The binder covers a largely helical surface of an ArsR family transcriptional regulator, formed by a stretch near the start of the chain together with a segment near its end. The target sequence is METEENIERASRALKAMSHPLRLRILCTLGNKEVNVQDIVECVGTSQSNISQHLAILRDKGILASRKDANRVFYRVSDARTLRLIHMMQEVFCTAP

The starting design is an 83-residue minibinder with the sequence PKSLSELFIELFKKSDDKEISKAGQKATKEMAKLQKKGKVSDNQLLPLVALQAAGSANLSEKKIAKVLRILIKAQKKFEKANQ

This is the structural model for those sequences.
């Protein structure tokens, strides 16, 4: 990280990830593609709340969405974010 | 020669922003405990400390940028000392 531009980009990504609910969403996704209903069930809050946070992450370029029939799927699309998620899972979620 | 986590704490203590200093030191100590358990390596320390500090203290983007500048400076000092 050599420039202010890179620091500012990293700061925005870290801020987006540092929200407890968004972090739980990202950990649920990992390197998988998950439909919205399954994310809601796994994280345990309202669909409205989850959809709001998913939109924030997509608008920031952290998630990508895909429509398949009548379901919407999300995945982590940002390579830096994915590496950080894997690191967090390795460190904090080392259960089998 | 100081460890990477000791350099992080040293530089956070020098910050005139109490929120950043407190959040950075706390996050570094938490990650250093995991490092002693073999769960965190030196190359993972910077991003994990930054994320932990940002989340636990609910830091603004501007303050997260200050945290990153401190961590990057400490990492460069560590790398020079270990050349």
């Amino acid at each position: 990280m050599e420039t202010e531009e890179n620091i500012e980009r990293a700061s925005r990504a870290l801020k987006a990830m540092s929200h407890p609910l968004r972090l739980r969403i990202l950990c649920t996704l990992g390197n998988k593609e998950v439909n919205v209903q399954d994310i809601v069930e796994c994280v345990g809050t309202s669909q409205s709340n989850i959809s709001q946070h998913l939109a924030i992450l997509r608008d920031k370029g952290i998630l990508a969405s895909r429509k398949d029939a009548n379901r919407v799927f999300y995945r982590v699309s940002d390579a830096r974010t994915l590496r950080l998620i894997h690191m967090m899972q390795e460190v904090f979620c080392t259960a089998p | 020669p100081k460890s990477l986590s000791e350099l992080f704490i040293e530089l956070f203590k020098k910050s005139d922003d109490k929120e950043i200093s407190k959040a950075g030191q706390k996050a570094t100590k938490e990650m250093a405990k995991l490092q002693k358990k073999g769960k965190v390596s030196d190359n993972q320390l910077l991003p994990l400390v930054a994320l932990q500090a940002a989340g636990s203290a609910n830091l603004s983007e501007k303050k997260i940028a200050k945290v990153l500048r401190i961590l990057i400076k400490a990492q460069k000092k560590f790398e020079k000392a270990n050349q």

All structures here are predicted, and every outcome is computed from them rather than measured. At the start, binder helix 3 lies against target Leu14, Met17, Met87, Met88 and Val91, and the following loop hydrogen bonds to target Lys15. Binder helix 4 runs along the target from Glu4 to Lys15. Each mutant is made from, and compared with, the best design so far.

With leucine 51 to threonine and leucine 59 to valine, predicted engagement of the target wanes. In binder helix 3, Leu51 reaches target Leu14, Met17 and Met88, whereas threonine keeps only Met88, probably being too short and polar for this patch. Loop position 59 retains its backbone hydrogen bond to target Lys15, but neighboring Asn58 loses its own.

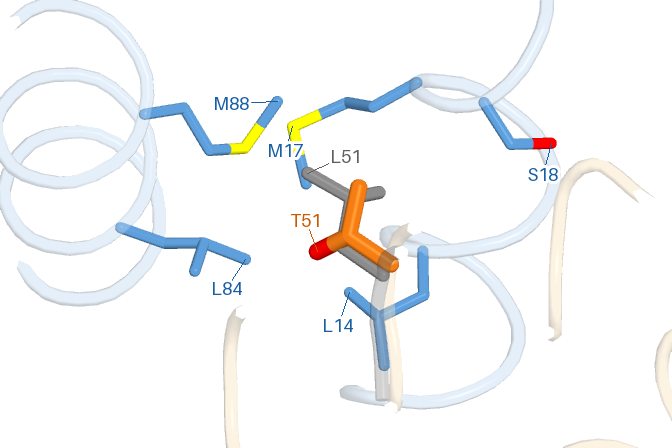
Leucine 51 to threonine near target Leu14, Met17 and Met88, with the old side chain gray, the new one orange and target residues blue. Only one of the repeated predictions is pictured each time, with dashes for its possible hydrogen bonds; the description keeps to bonds found in a majority of the models.

With leucine 34 to methionine, alanine 54 to lysine and serine 60 to aspartate, the binder is predicted to grip far worse. No reliable complex emerges, so the cause is uncertain. Binder Ala54 only grazes target Ser18, and a lysine there may be crowded or repelled by target Lys15.

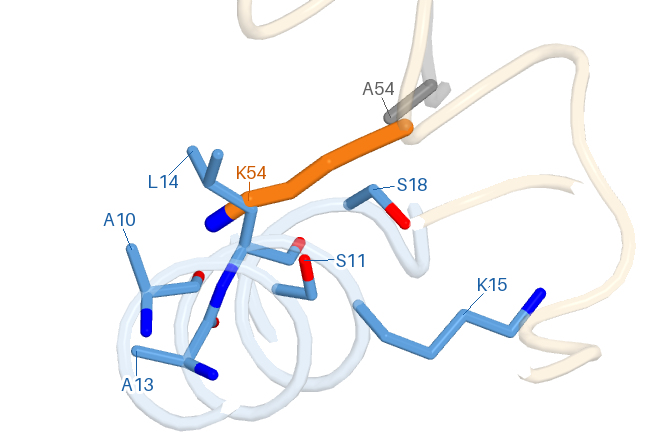
Alanine 54 to lysine, overlaid on the earlier pose, near target Leu14, Lys15 and Ser18.

Changing glutamate 61 to valine, isoleucine 64 to leucine and leucine 68 to lysine would, on this prediction, make binding much weaker. All three helix 4 positions originally touch the target, and the mutant cannot be placed with confidence. A plausible cost is the charge replacing binder Leu68 against nonpolar target Ile7, Ala10 and Leu14.

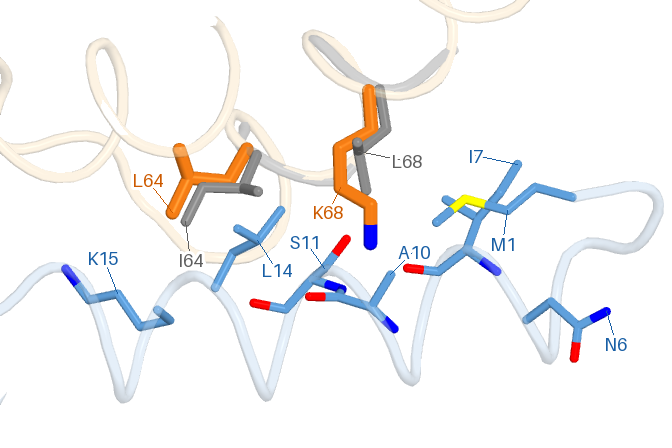
Leucine 68 to lysine and isoleucine 64 to leucine, overlaid on the earlier pose, near target Ile7, Ala10 and Leu14.

The mutant with leucine 51 to valine, arginine 69 to methionine and isoleucine 72 to valine is expected to bind far more weakly. Binder Val51 trades target Met17 for Leu84. In helix 4, Met69 cannot form the salt bridge to target Glu4, and the shorter Val72 no longer holds target Ile7. Any of these losses could contribute.

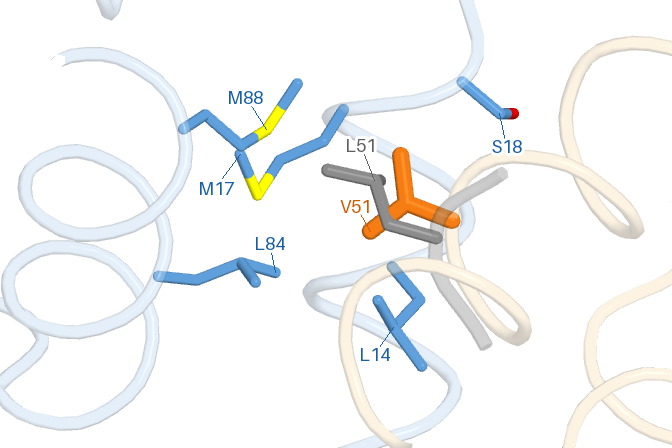
Leucine 51 to valine near target Leu14, Met17, Leu84 and Met88.

For leucine 51 to methionine, glutamine 52 to arginine and glycine 55 to glutamine, the predicted outcome is a gain of affinity. Binder Met51 keeps target Leu14 and Met17 and exchanges Met88 for Ser18 and Phe92. Arg52 meets target Phe92, where glutamine had no lasting contact, and Gln55 rests against target Ser18 and Leu23. Longer, flexible side chains seem to let helix 3 cover more surface, although their contributions cannot be separated. All three mutations are carried forward.

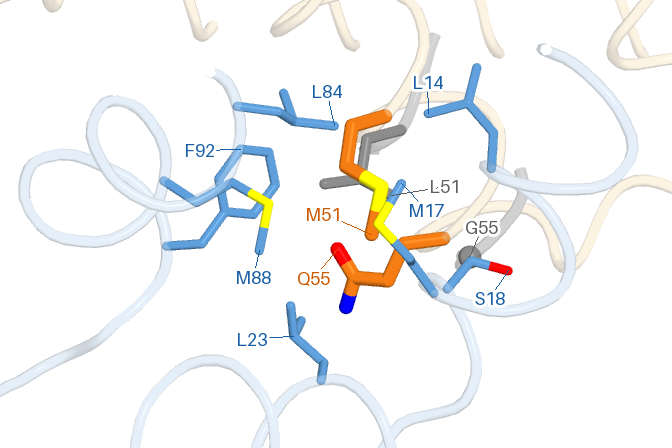
Leucine 51 to methionine and glycine 55 to glutamine near target Met17, Ser18, Leu23 and Phe92.

With alanine 50 to valine, asparagine 58 to glutamate and leucine 59 to glutamine, predicted engagement falls sharply. The model finds no dependable arrangement of the two chains. Binder positions 58 and 59 had hydrogen bonded to target Lys15, so a disturbed loop is one possible explanation.

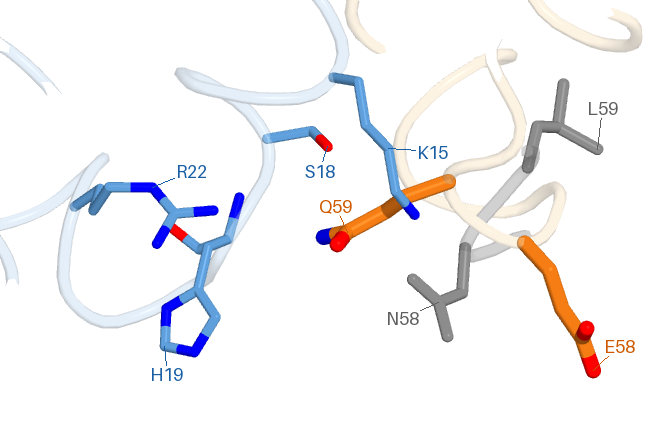
Leucine 59 to glutamine and asparagine 58 to glutamate, overlaid on the earlier pose, near target Lys15 and Ser18.

With asparagine 58 to glutamine, leucine 59 to glutamate and arginine 69 to tyrosine, the modelled grip is far worse. Neither binder loop position keeps its hydrogen bond to target Lys15, although glutamine is only one carbon longer than asparagine. Tyr69 gives up the salt bridge to target Glu4 and merely brushes Ile7. These polar anchors appear to depend on both reach and charge.

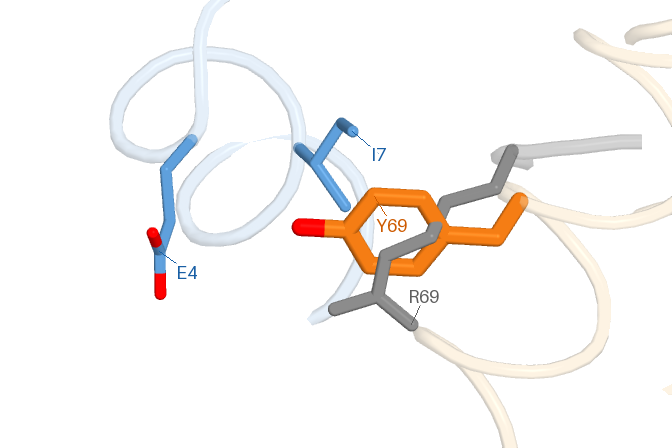
Arginine 69 to tyrosine near target Glu4 and Ile7.

Changing asparagine 58 to aspartate and glutamine 75 to arginine would, on this prediction, leave binding about the same. Binder Asp58 preserves the length of asparagine and turns the hydrogen bond with target Lys15 into a salt bridge, perhaps worth little extra near solvent. Position 75 has no consistent contact either way. Neither mutation is kept.

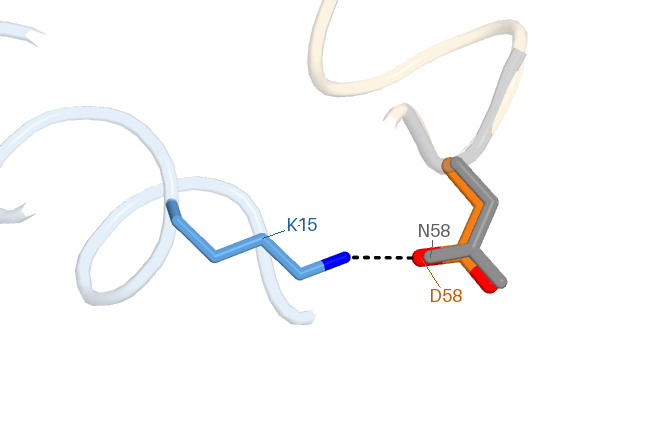
Asparagine 58 to aspartate beside target Lys15.

The mutant with alanine 50 to valine, alanine 54 to glycine and leucine 68 to glutamine is expected to bind much more weakly. Binder Val50 gains contact with target Leu14, and Gln68 hydrogen bonds to target Ser11 and the Ile7 backbone. However, position 68 loses target Ala10 and Leu14, suggesting that polar bonds substitute poorly for leucine's hydrophobic fit. Glycine may also loosen helix 3.

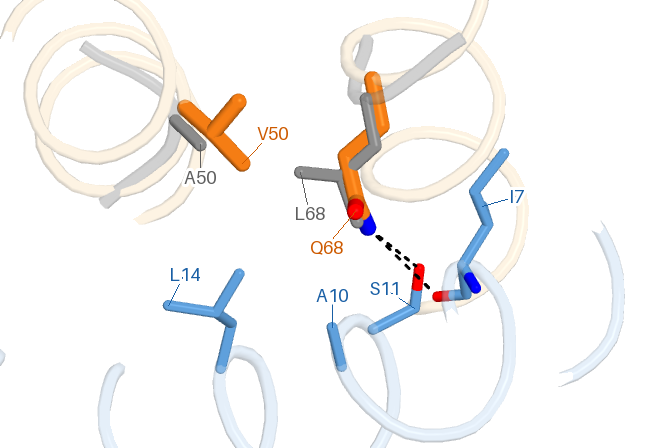
Leucine 68 to glutamine and alanine 50 to valine near target Ile7, Ala10, Ser11 and Leu14.

For proline 47 to alanine, arginine 52 to leucine and alanine 54 to isoleucine, the prediction is a large loss of affinity. Binder positions 47 and 52 still touch target Met87 and Phe92, respectively, and Ile54 adds target Leu14. Binder Met51 shifts from target Phe92 to Met88, but these modest changes do not explain so large a drop.

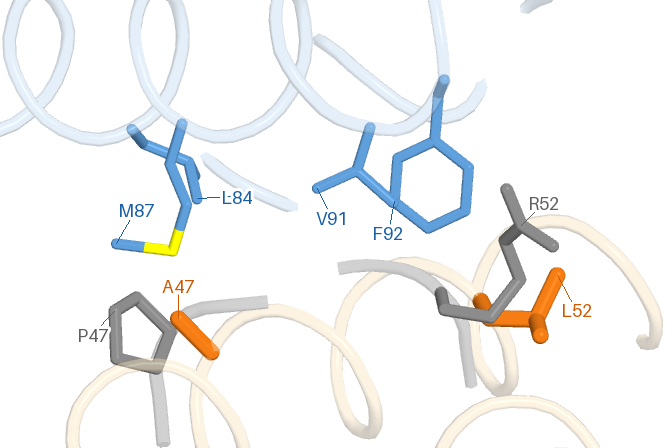
Arginine 52 to leucine and proline 47 to alanine near target Met87 and Phe92.

With leucine 34 to lysine, methionine 51 to tyrosine and leucine 68 to glutamate, predicted engagement drops steeply. No trustworthy complex is obtained. Charges replace the binder leucines that faced target Val91 and the patch around Ile7, and a rigid ring replaces flexible Met51. Each could suit its nonpolar surroundings poorly.

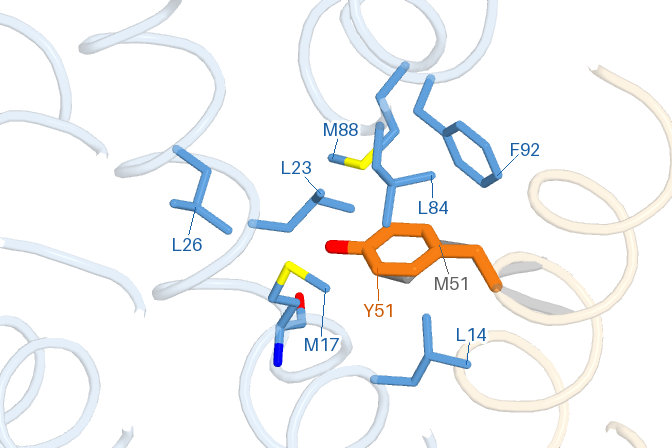
Methionine 51 to tyrosine, overlaid on the earlier pose, near target Leu14, Met17 and Phe92.

With alanine 27 to glycine and leucine 34 to asparagine, the binder is predicted to grip better. Both lie in helix 2, where position 27 stays clear of the target and Asn34 touches target Val91 as leucine did. The gains appear elsewhere, with binder Met31 reaching target Phe92 and Leu48 reaching target Val91. The smaller side chains may let the helices settle against this end of the target. Both mutations are carried forward, in a design whose Arg52 also hydrogen bonds to the target Val91 backbone.

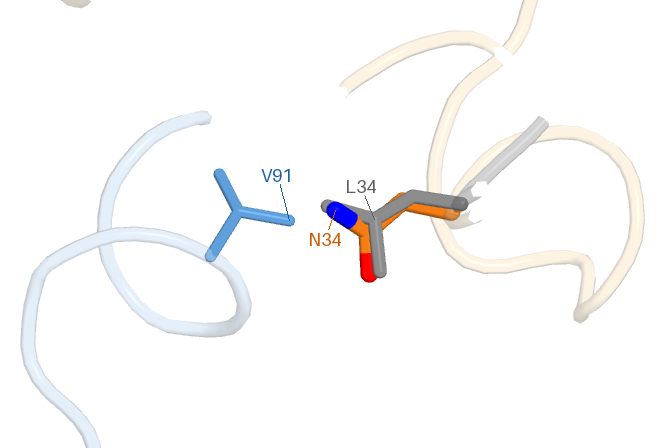
Leucine 34 to asparagine beside target Val91.

Changing proline 47 to methionine and lysine 76 to glutamate would, on this prediction, weaken binding. Binder Met47 leaves target Met87 for Leu14 and Leu84, while Glu76 loses lysine's marginal contact with target Glu2. The holds of binder Met31 on target Phe92, and of Leu48 and Arg52 on target Val91, disappear. The longer residue at 47 may reseat helix 3.

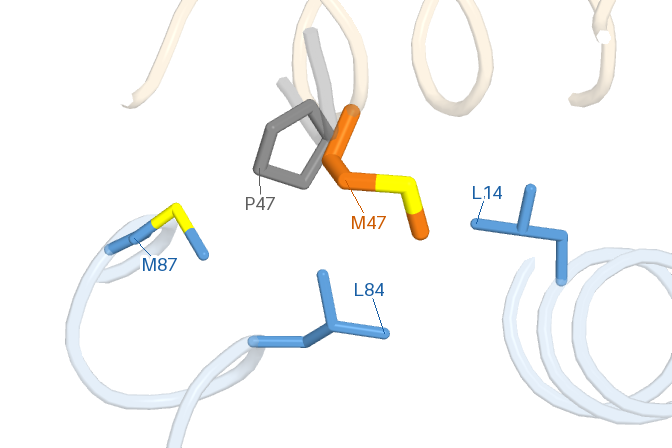
Proline 47 to methionine near target Leu14, Leu84 and Met87.

The mutant with methionine 51 to arginine and leucine 59 to methionine is expected to bind far more weakly. Binder Met59 keeps the backbone bond to target Lys15. Arg51 hydrogen bonds to the target Met17 backbone and reaches Leu23, but abandons Leu14, Ser18 and Phe92, while binder Met31 and Asn34 release target Val91. A charge in this hydrophobic center probably costs more than its hydrogen bond returns.

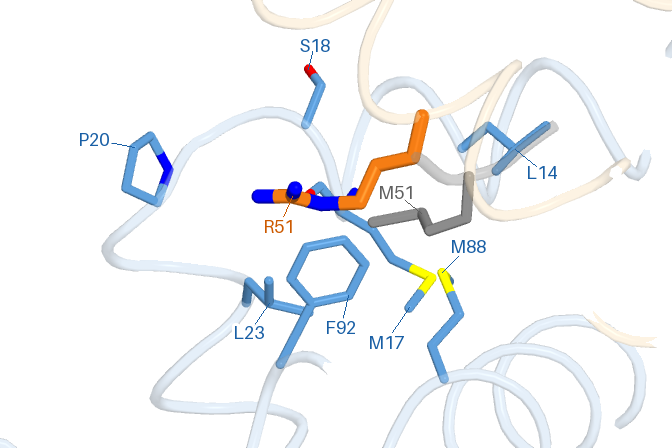
Methionine 51 to arginine near target Leu14, Met17, Leu23 and Phe92.

For proline 47 to tyrosine, arginine 52 to methionine and glutamate 61 to glutamine, the predicted outcome is a loss of affinity. Binder Tyr47 adds target Met1 and Leu84, and Gln61 adds target Ser11 and a hydrogen bond to Glu8. Yet Met52 cannot make arginine's bond to the target Val91 backbone, and position 61 loses its negative charge beside target Arg12 and Lys15. These losses may outweigh the added contacts.

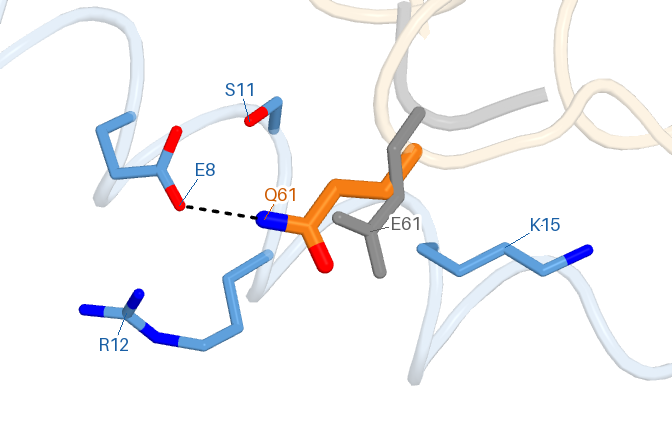
Glutamate 61 to glutamine near target Glu8, Ser11, Arg12 and Lys15.

With valine 40 to alanine, asparagine 58 to lysine and arginine 69 to tyrosine, predicted engagement wanes greatly. Binder Ala40 loses a faint contact with target Val91. Lys58 sets a like charge beside target Lys15 and forfeits the hydrogen bond, while Tyr69 again removes the salt bridge to target Glu4. Binder Leu48 and Met51 also leave target Phe92, suggesting that the disruption spreads.

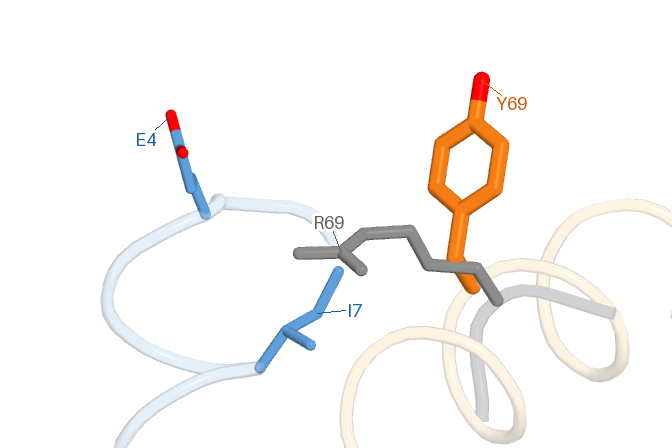
Arginine 69 to tyrosine beside target Glu4 and Ile7.

With arginine 52 to valine, leucine 59 to glutamate and glutamate 61 to leucine, the predicted grip is much worse. The binding position becomes too uncertain to interpret. Chemically, binder Val52 cannot supply arginine's hydrogen bond, and Leu61 offers no charge to complement target Arg12 and Lys15.

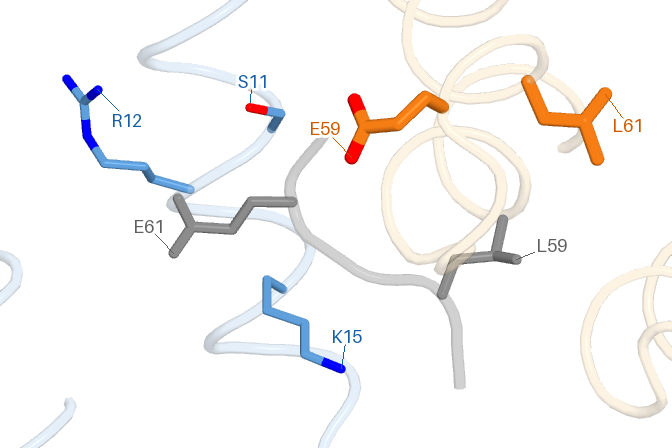
Glutamate 61 to leucine and leucine 59 to glutamate, overlaid on the earlier pose, near target Arg12 and Lys15.

Changing methionine 51 to tyrosine, alanine 54 to serine and arginine 69 to histidine would, on this prediction, make binding far weaker. Binder Tyr51 hydrogen bonds to the target Met17 backbone but loses Ser18 and Phe92, and Arg52 detaches from target Val91 and Phe92, possibly displaced by the ring. Ser54 still only skims target Ser18. His69 reduces the salt bridge with target Glu4 to a hydrogen bond.

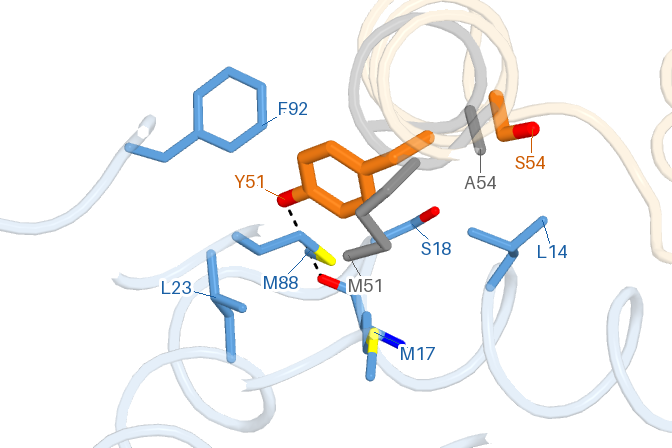
Methionine 51 to tyrosine and alanine 54 to serine near target Met17, Ser18 and Phe92.

The best design overall combines alanine 27 to glycine, leucine 34 to asparagine, leucine 51 to methionine, glutamine 52 to arginine and glycine 55 to glutamine. It is predicted to bind far better than the start, with a confidently modelled interface. Its sequence is PKSLSELFIELFKKSDDKEISKAGQKGTKEMAKNQKKGKVSDNQLLPLVAMRAAQSANLSEKKIAKVLRILIKAQKKFEKANQ

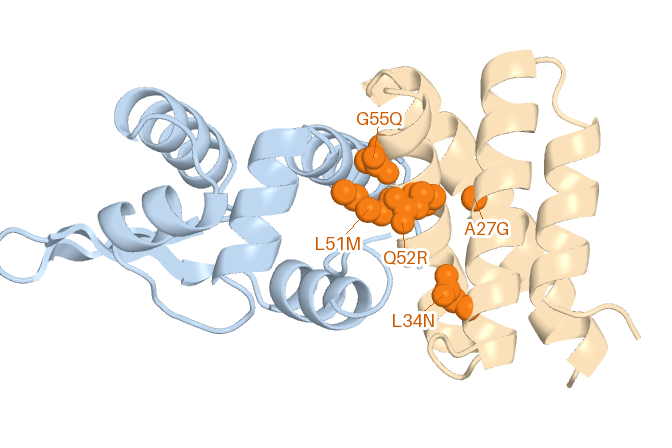
The final complex, with the target pale blue, the binder pale orange and side chains that differ from the start as orange spheres.

Because every mutant carries several mutations, preferences at single positions remain inferences. The predictions favor a hydrophobic center, with flexible methionine at binder position 51 spanning target Leu14, Met17, Met88 and Phe92, and leucine at 68 against target Ile7, Ala10 and Leu14, flanked by Ile64 and Ile72. They favor coverage of target Met87, Val91 and Phe92 by binder Met31, Asn34, compact Pro47, Leu48 and an arginine at 52 that bonds to the backbone, along with glutamine at 55 over target Ser18.

Around this center, the predictions favor asparagine or aspartate at binder position 58 and the backbone of Leu59 for target Lys15, glutamate at 61 beside target Arg12 and Lys15, and arginine at 69 for target Glu4. They disfavor short, aromatic or charged residues at binder position 51, polar or charged residues at 68, longer side chains at 58, replacement of Ala54, and removal of either arginine at 52 or 69.